# Mutating a nanobody against an Arm DNA-binding domain-containing protein

Our target was an Arm DNA-binding domain-containing protein from the Klebsiella/Raoultella group.

Target sequence: MSNSNRIKLTTSVIDKAKADANKVQTFYWDSEVPGLGLRITATGDKAFIFQSRVHGKSLRITIGSVKVWRLDGPADSSENNARKEARRLQALCDTGIDPREAKEERRKAAEEKFMQAERETTRLEVAWWAY

Starting nanobody, numbered sequentially like the target: QVKLEESGGGLVQAGGSLRLSCAASGRTFSLYEMGWFRQTPGKERELVAAIDSSGRSTHYADSVKGRFTISRDNAKSTVYLQMNSLKPEDTAVYYCAALDLSTGTQYWGPGTQVTVSS

Predicted structure:
């Protein structure tokens, strides 16, 4: 992995960024927030990514499209932005937590809660018909 | 794990047409951005065309605009490159590539030779 392409990301840098003609994806790494990067694909799709290590193993997570995610935001804003999310992901990594595993556990819990509510609704519908 | 396999290459006279196909096996094709690249001996590989996962967004190298069309059929897990008005400079090995946007994993096919005779 080359470590020479760290620059301060700005909205202008993001807007002007181009993919290399000989690559499927191209990366620019933020100098402001370690682990935050911009990925540009061959179609010109731009997304924020996060890369770091947990327990000595490298990991990479797609944060989201630049069409949806802002790079940064006012200090008093609750809106998602890429730098805020990268800092959050890094804090998890620093404490030994793989953010991909934590996200998957939350997704599974939400599915079980939804499935339980659907089963309860179905039981009420059946009781109504039997009445 | 995804495997890509190109087909449809061959020898064609200048001004002719070929249609390349790239079949994907394995995981869900509909999540991938797809592309065609080509390489001639002694030169770097270059992008020819790319298409997003929905098929709505495409990109073409300037050298092929108006002559080549990329498309995909998600039901058949296949991406195509229709190559019209072929020129001798289009002679190359053509590679299919896939990008899993969620993981950043890249997949490449073994390539298919296209030769355009003058």

Every structure and binding outcome I describe was predicted by computer, not measured.

## Phenylalanine in place of Leu101, glycine in place of Gln106

The way I see it, this pair of CDR3 mutations was a large loss for predicted binding. Leu101 had hydrogen-bonded through its backbone to target Arg39 and Thr62, while Gln106 lay against target Val24 and Gln25, hydrogen-bonding to the latter. The variant found no reliable pose, and I could not separate the added bulk from the missing side chain.

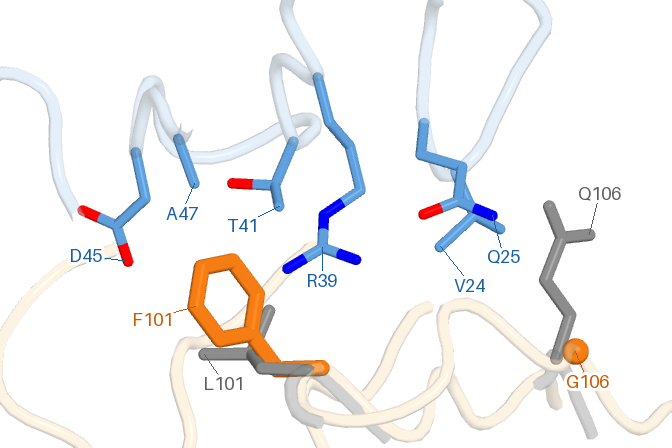
Phenylalanine 101 and glycine 106 near target Val24, Gln25, Arg39 and Thr41, with old side chains gray, new ones orange and target residues blue. In every panel, a dashed line is a polar contact in that particular model; the description keeps to bonds found in a majority of the models.

## Glutamine in place of Gly104

This CDR3 variant, set against the working design, was a stronger predicted binder. Glycine had offered only a backbone hydrogen bond to target Gln25. Glutamine kept it, packed against target Gln25, Phe27, Ile49 and Arg60, and hydrogen-bonded to Thr62. A long side chain with a polar tip apparently suited this mixed strand surface, although binder Gln106 lost its hydrogen bond. This became the working design.

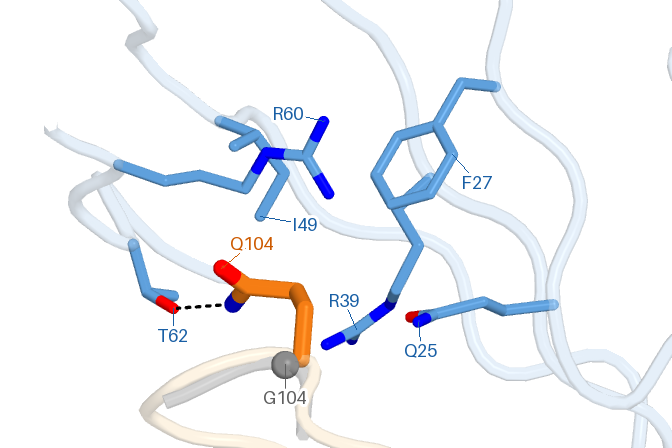
Glutamine 104 among target Gln25, Phe27, Ile49, Arg60 and Thr62, with the old binder laid onto the new pose.

## Serine in place of Glu33, glycine in place of Gln104

The computed verdict here was a severely impaired binder, with no dependable pose. Glu33, in CDR1, had hydrogen-bonded to the target's Thr41 and Thr43 and to the backbone of its Ala42 and Thr43. Serine was probably too short for that network. Glycine also undid the previous gain, but the starting design had docked with glycine there, so I suspected the serine.

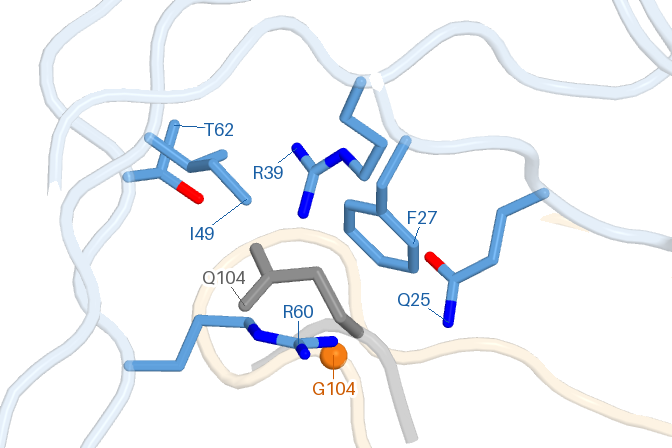
Glycine in place of Gln104, beside target Gln25, Phe27, Ile49, Arg60 and Thr62.

## Arginine in place of Ala50, glutamate in place of Asp52

Relative to the working design, these CDR2 mutations greatly weakened the predicted association. Ala50 had rested against target Ala42, and Asp52 had grazed target Thr43. With both lengthened, no trustworthy pose emerged. Crowding against that target loop was plausible, though neither mutation was tested alone.

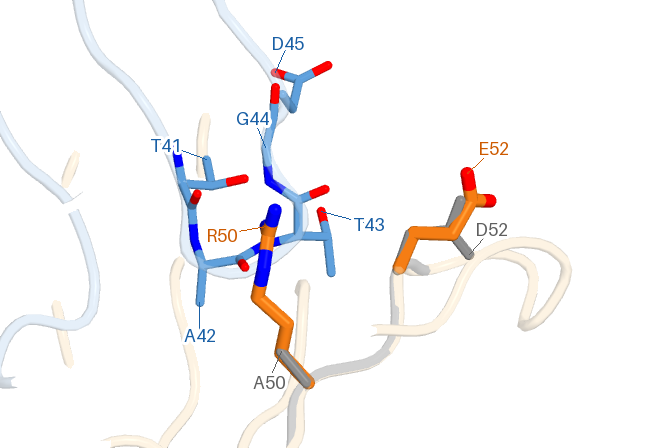
Arginine 50 and glutamate 52 near target Thr41 through Asp45, with the variant laid onto the earlier pose.

## Phenylalanine in place of Leu99

To my eye, this CDR3 mutation was a major loss for modelled binding. Phenylalanine retained leucine's packing on target Val24, Gln25 and Thr41, and even reached Arg39. But binder Gln104 came away from target Phe27 and Ile49. I inferred that the larger ring gained its contact at the expense of a more valuable neighbor.

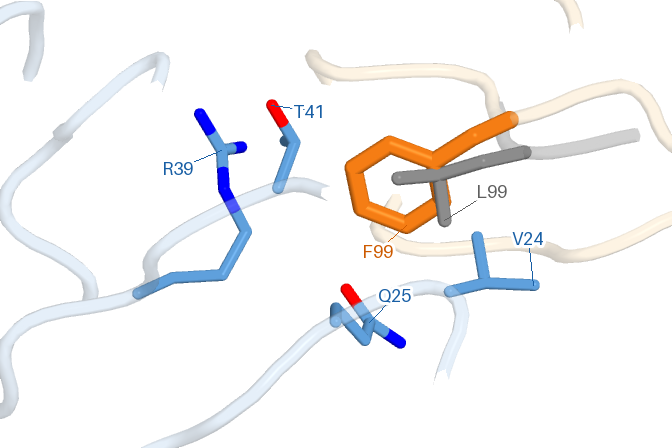
Phenylalanine in place of Leu99, beside target Val24, Gln25, Arg39 and Thr41.

## Isoleucine in place of both Ala97 and Leu99

Set against the working design, this CDR3 variant was predicted to bind about equally well. Ile97 packed on target Val24, which alanine had only brushed, while Ile99 held target Val24 and Gln25 but lost Thr41. Framework Leu47 shifted from target Ala42 toward Asn22 and Val24, and binder Glu33 and Phe37 each gave up some contact. The trades seemingly cancelled, and the working design stayed.

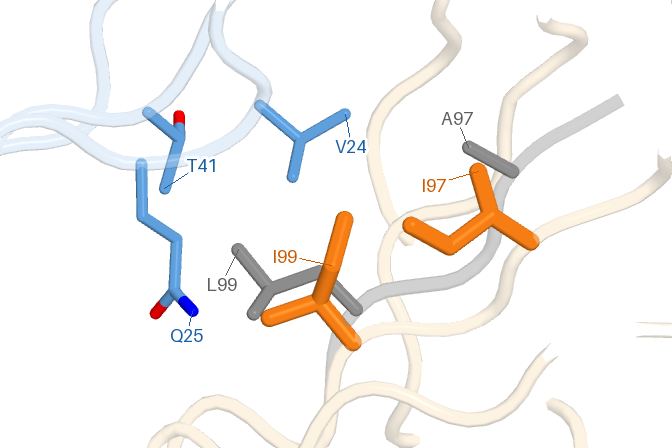
Isoleucines 97 and 99 beside target Val24, Gln25 and Thr41.

## Asparagine in place of Leu101, serine in place of Gln106

For this pair, the predicted verdict was a badly impaired binder. No credible pose remained to show position 101's backbone bonds to target Arg39 and Thr62, or position 106's packing on target Val24 and Gln25. As in the first variant, replacing Leu101 came together with shortening residue 106, so either could have been responsible.

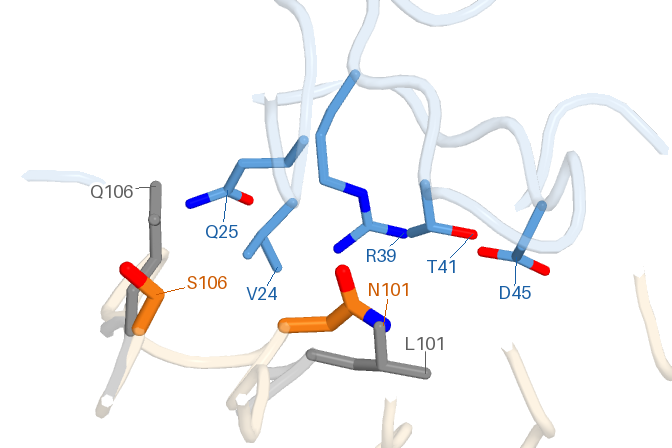
Asparagine 101 and serine 106 near target Val24, Gln25, Arg39 and Thr41, with the variant laid onto the earlier pose.

## Aspartate in place of Glu33, asparagine in place of Gln106

Compared with the working design, these mutations weakened the computed association. Each kept its functional group but lost a methylene. Asp33 hardly reached target Thr41 and Thr43, while Asn106 stayed on target Val24 and traded packing on Gln25 for a hydrogen bond. Binder residues 101, 102 and 104 also lost contacts. My reading was that charge without reach was insufficient at 33, though Asn106 may have contributed.

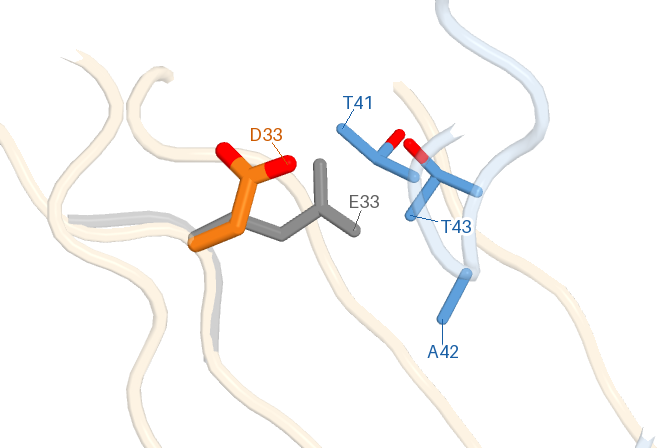
Aspartate in place of Glu33, beside target Thr41, Ala42 and Thr43.

## Tyrosine in place of Glu33

As I read it, this mutation was a heavy loss for predicted binding. No convincing pose survived, and this time position 33 had changed alone. A bulky, neutral ring presumably could not mimic a flexible carboxylate accepting hydrogen bonds from the target's Thr41 to Thr43 segment. Together with serine and aspartate, it suggested that both length and chemistry mattered.

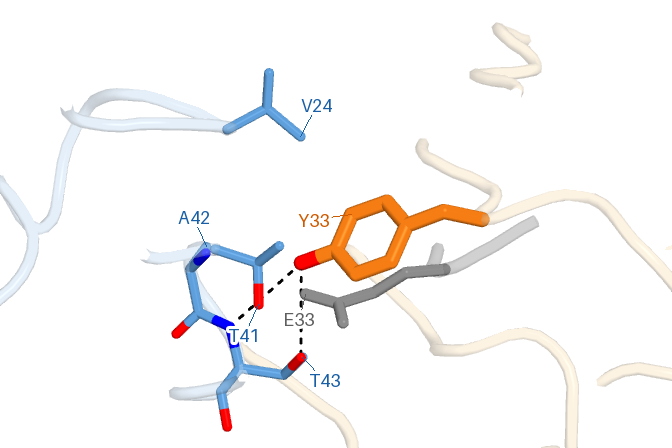
Tyrosine in place of Glu33, near target Val24, Thr41, Ala42 and Thr43.

## Aspartate in place of Thr103, glutamate in place of Gln106

This CDR3 variant, set beside the working design, was a stronger binder in the prediction. Thr103 had made no lasting contact, whereas aspartate lightly touched target Arg60 and Thr62. Glu106 kept the packing on target Val24 and Gln25 and restored the hydrogen bond to Gln25, and binder Gln104 now reached target Arg39. Negative charge may have suited the nearby arginines, but I could not divide the credit. Both mutations joined the working design.

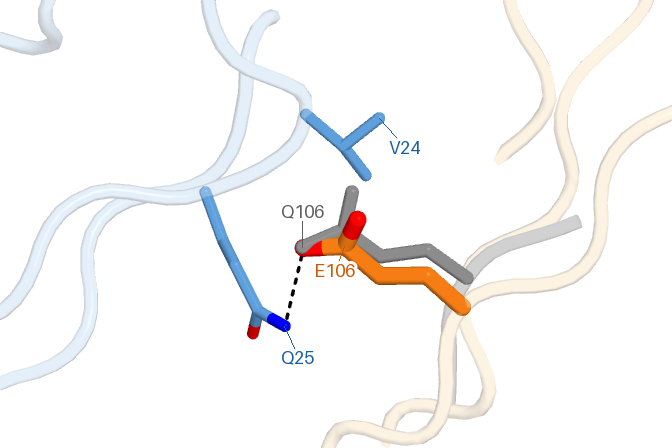
Glutamate in place of Gln106, beside target Val24 and Gln25.

## Isoleucine in place of His59

The modelled verdict on this CDR2 variant was an essentially equivalent binder. Isoleucine packed against target Ala42 and Thr43, which histidine had only skimmed, but binder Ala50 lost its contact with Ala42. One nonpolar contact seemed simply to replace another, and His59 stayed.

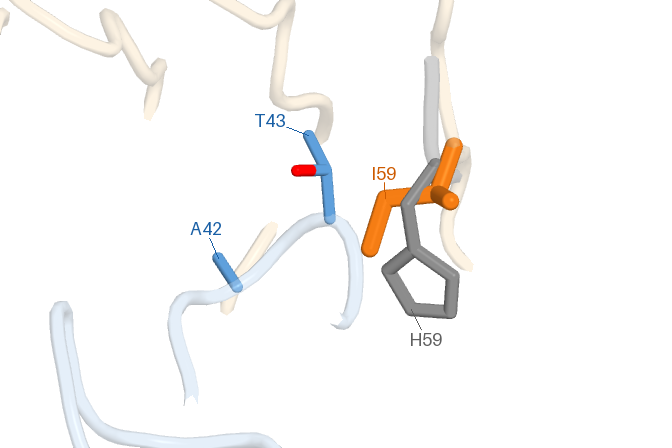
Isoleucine in place of His59, beside target Ala42 and Thr43.

## Threonine in place of both Asp52 and Leu99

Relative to the working design, this pair weakened the predicted association. Thr52 turned a glancing contact with target Thr43 into packing, and binder Ala50 reached it too. But Thr99 kept only target Gln25, giving up Val24 and Thr41. The loss of leucine's nonpolar surface probably outweighed the gains in CDR2.

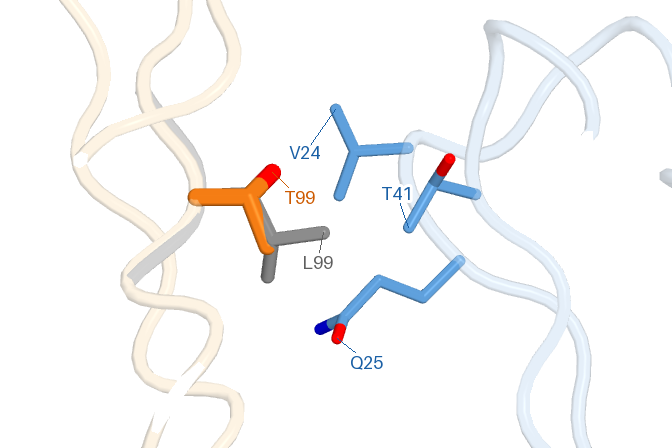
Threonine in place of Leu99, beside target Val24, Gln25 and Thr41.

## Glycine in place of Gln104, isoleucine in place of Glu106

In my view, these mutations were a loss for computed binding. Gly104 retained just its backbone bond to target Gln25. Ile106 still packed on target Val24 and Gln25, but its hydrocarbon side chain could not hydrogen-bond. A new backbone bond from binder Leu47 to target Asn22 did not compensate. This fitted the earlier benefit of Gln104, while leaving isoleucine's share unknown.

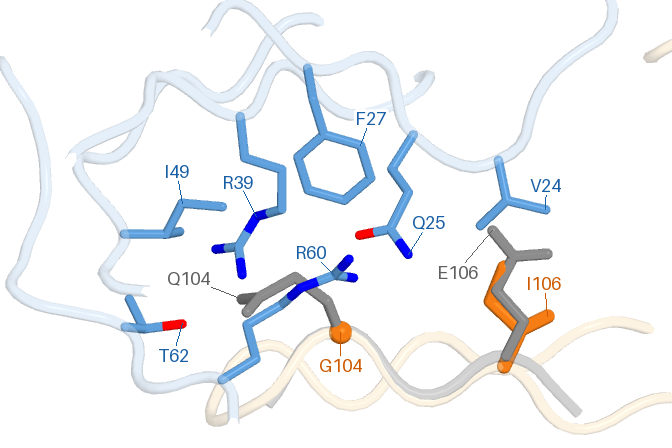
Glycine 104 and isoleucine 106 near target Val24, Gln25, Phe27, Arg60 and Thr62.

## Phenylalanine in place of Ile51, proline in place of Ser102

Against the working design, this variant was a far weaker predicted binder. Position 51, in CDR2, only grazed target Thr43 either way. Ser102, in CDR3, had paired backbone to backbone with target Thr62. Proline, which has no amide hydrogen, lost that pairing while keeping another bond to Thr62. Binder Ala50 and Gln104 also shed packing. I suspected the proline, although Phe51 could have disturbed the nanobody itself.

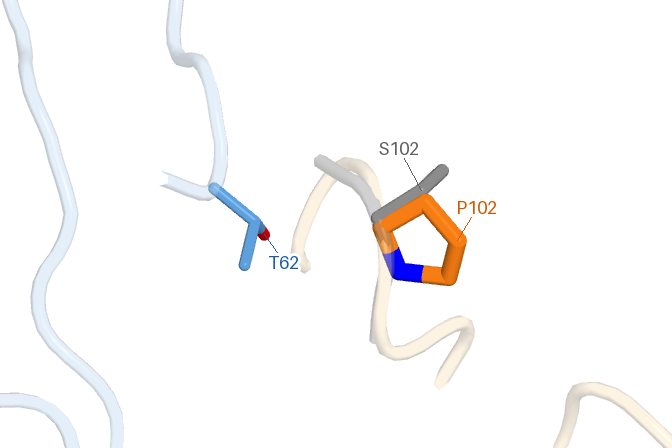
Proline in place of Ser102, beside target Thr62.

## Leucine in place of Ile51, glycine in place of Leu99

Here the predicted verdict was a strongly impaired binder. Leu51 remained at the fringe of target Thr43. Gly99 abandoned the packing on target Gln25 and Thr41 and scarcely met Val24. Emptying that space, and perhaps loosening CDR3, seemed the likelier cause, though both variants that changed Ile51 had fared poorly.

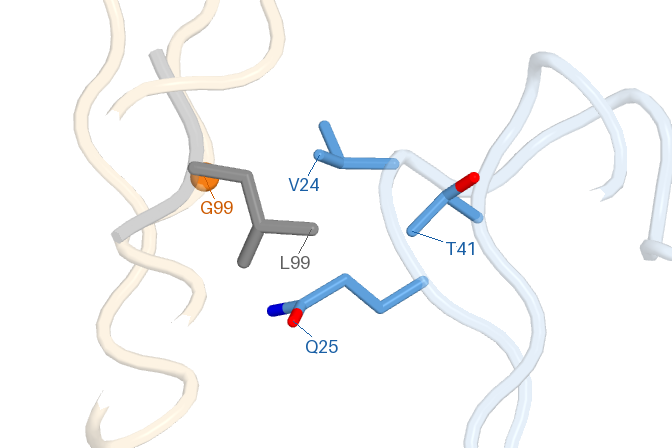
Glycine in place of Leu99, near target Val24, Gln25 and Thr41.

## Glutamate in place of Asp103

Relative to the working design, this mutation weakened the modelled association. Glutamate still brushed target Arg60 but no longer Thr62, and binder Ser102 lost its backbone pairing with Thr62. Since the charge was unchanged, I inferred that the shorter aspartate better supported the loop's shape.

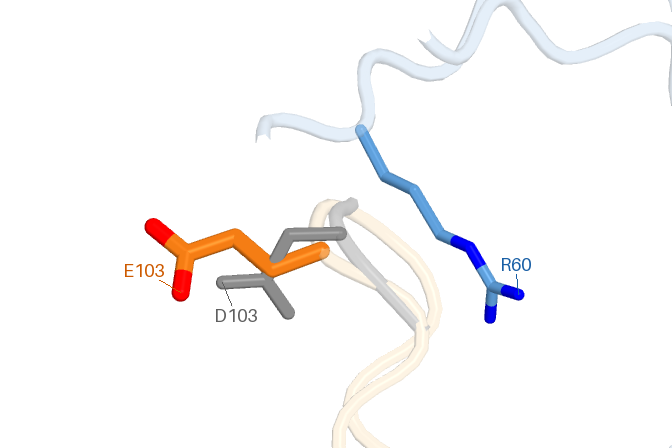
Glutamate in place of Asp103, beside target Arg60.

## What this target wanted from a binder

The best design carried aspartate in place of Thr103, glutamine in place of Gly104 and glutamate in place of Gln106. It was predicted to bind far better than the starting nanobody, with a confidently modelled interface.

Final sequence: QVKLEESGGGLVQAGGSLRLSCAASGRTFSLYEMGWFRQTPGKERELVAAIDSSGRSTHYADSVKGRFTISRDNAKSTVYLQMNSLKPEDTAVYYCAALDLSDQTEYWGPGTQVTVSS

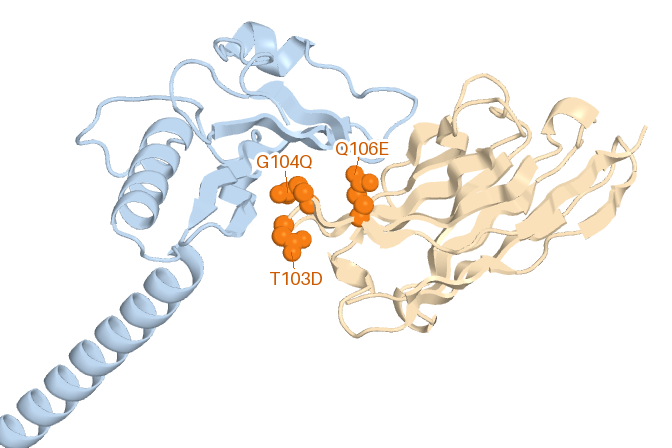
The final complex, with the target pale blue, the binder pale orange and the side chains that differ from the start as orange spheres.

The predictions favored glutamate at binder position 33, long enough to hydrogen-bond with the target's Thr41 to Thr43 segment, and a medium-sized aliphatic residue at 99, against target Val24 and Gln25. At 104 they favored glutamine, spanning the target strands from Gln25 and Phe27 to Arg60 and Thr62. They also favored short, acidic Asp103 together with Glu106, which both packed on and hydrogen-bonded to target Gln25.

Binder Leu101 and Ser102 supplied backbone bonds to target Arg39 and Thr62. Around them, Phe37 and Trp108 covered target Val24, and Leu47 and Ala50 met target Ala42. Extra packing from position 59 or 97 came with no net predicted gain.

The predictions argued against replacing Glu33, putting phenylalanine or a small residue at 99, lengthening Asp103 or returning 104 to glycine. On the less certain evidence of paired mutations, they also disfavored proline at 102, longer side chains at 50 and 52 together, and replacing Leu101 while shortening 106.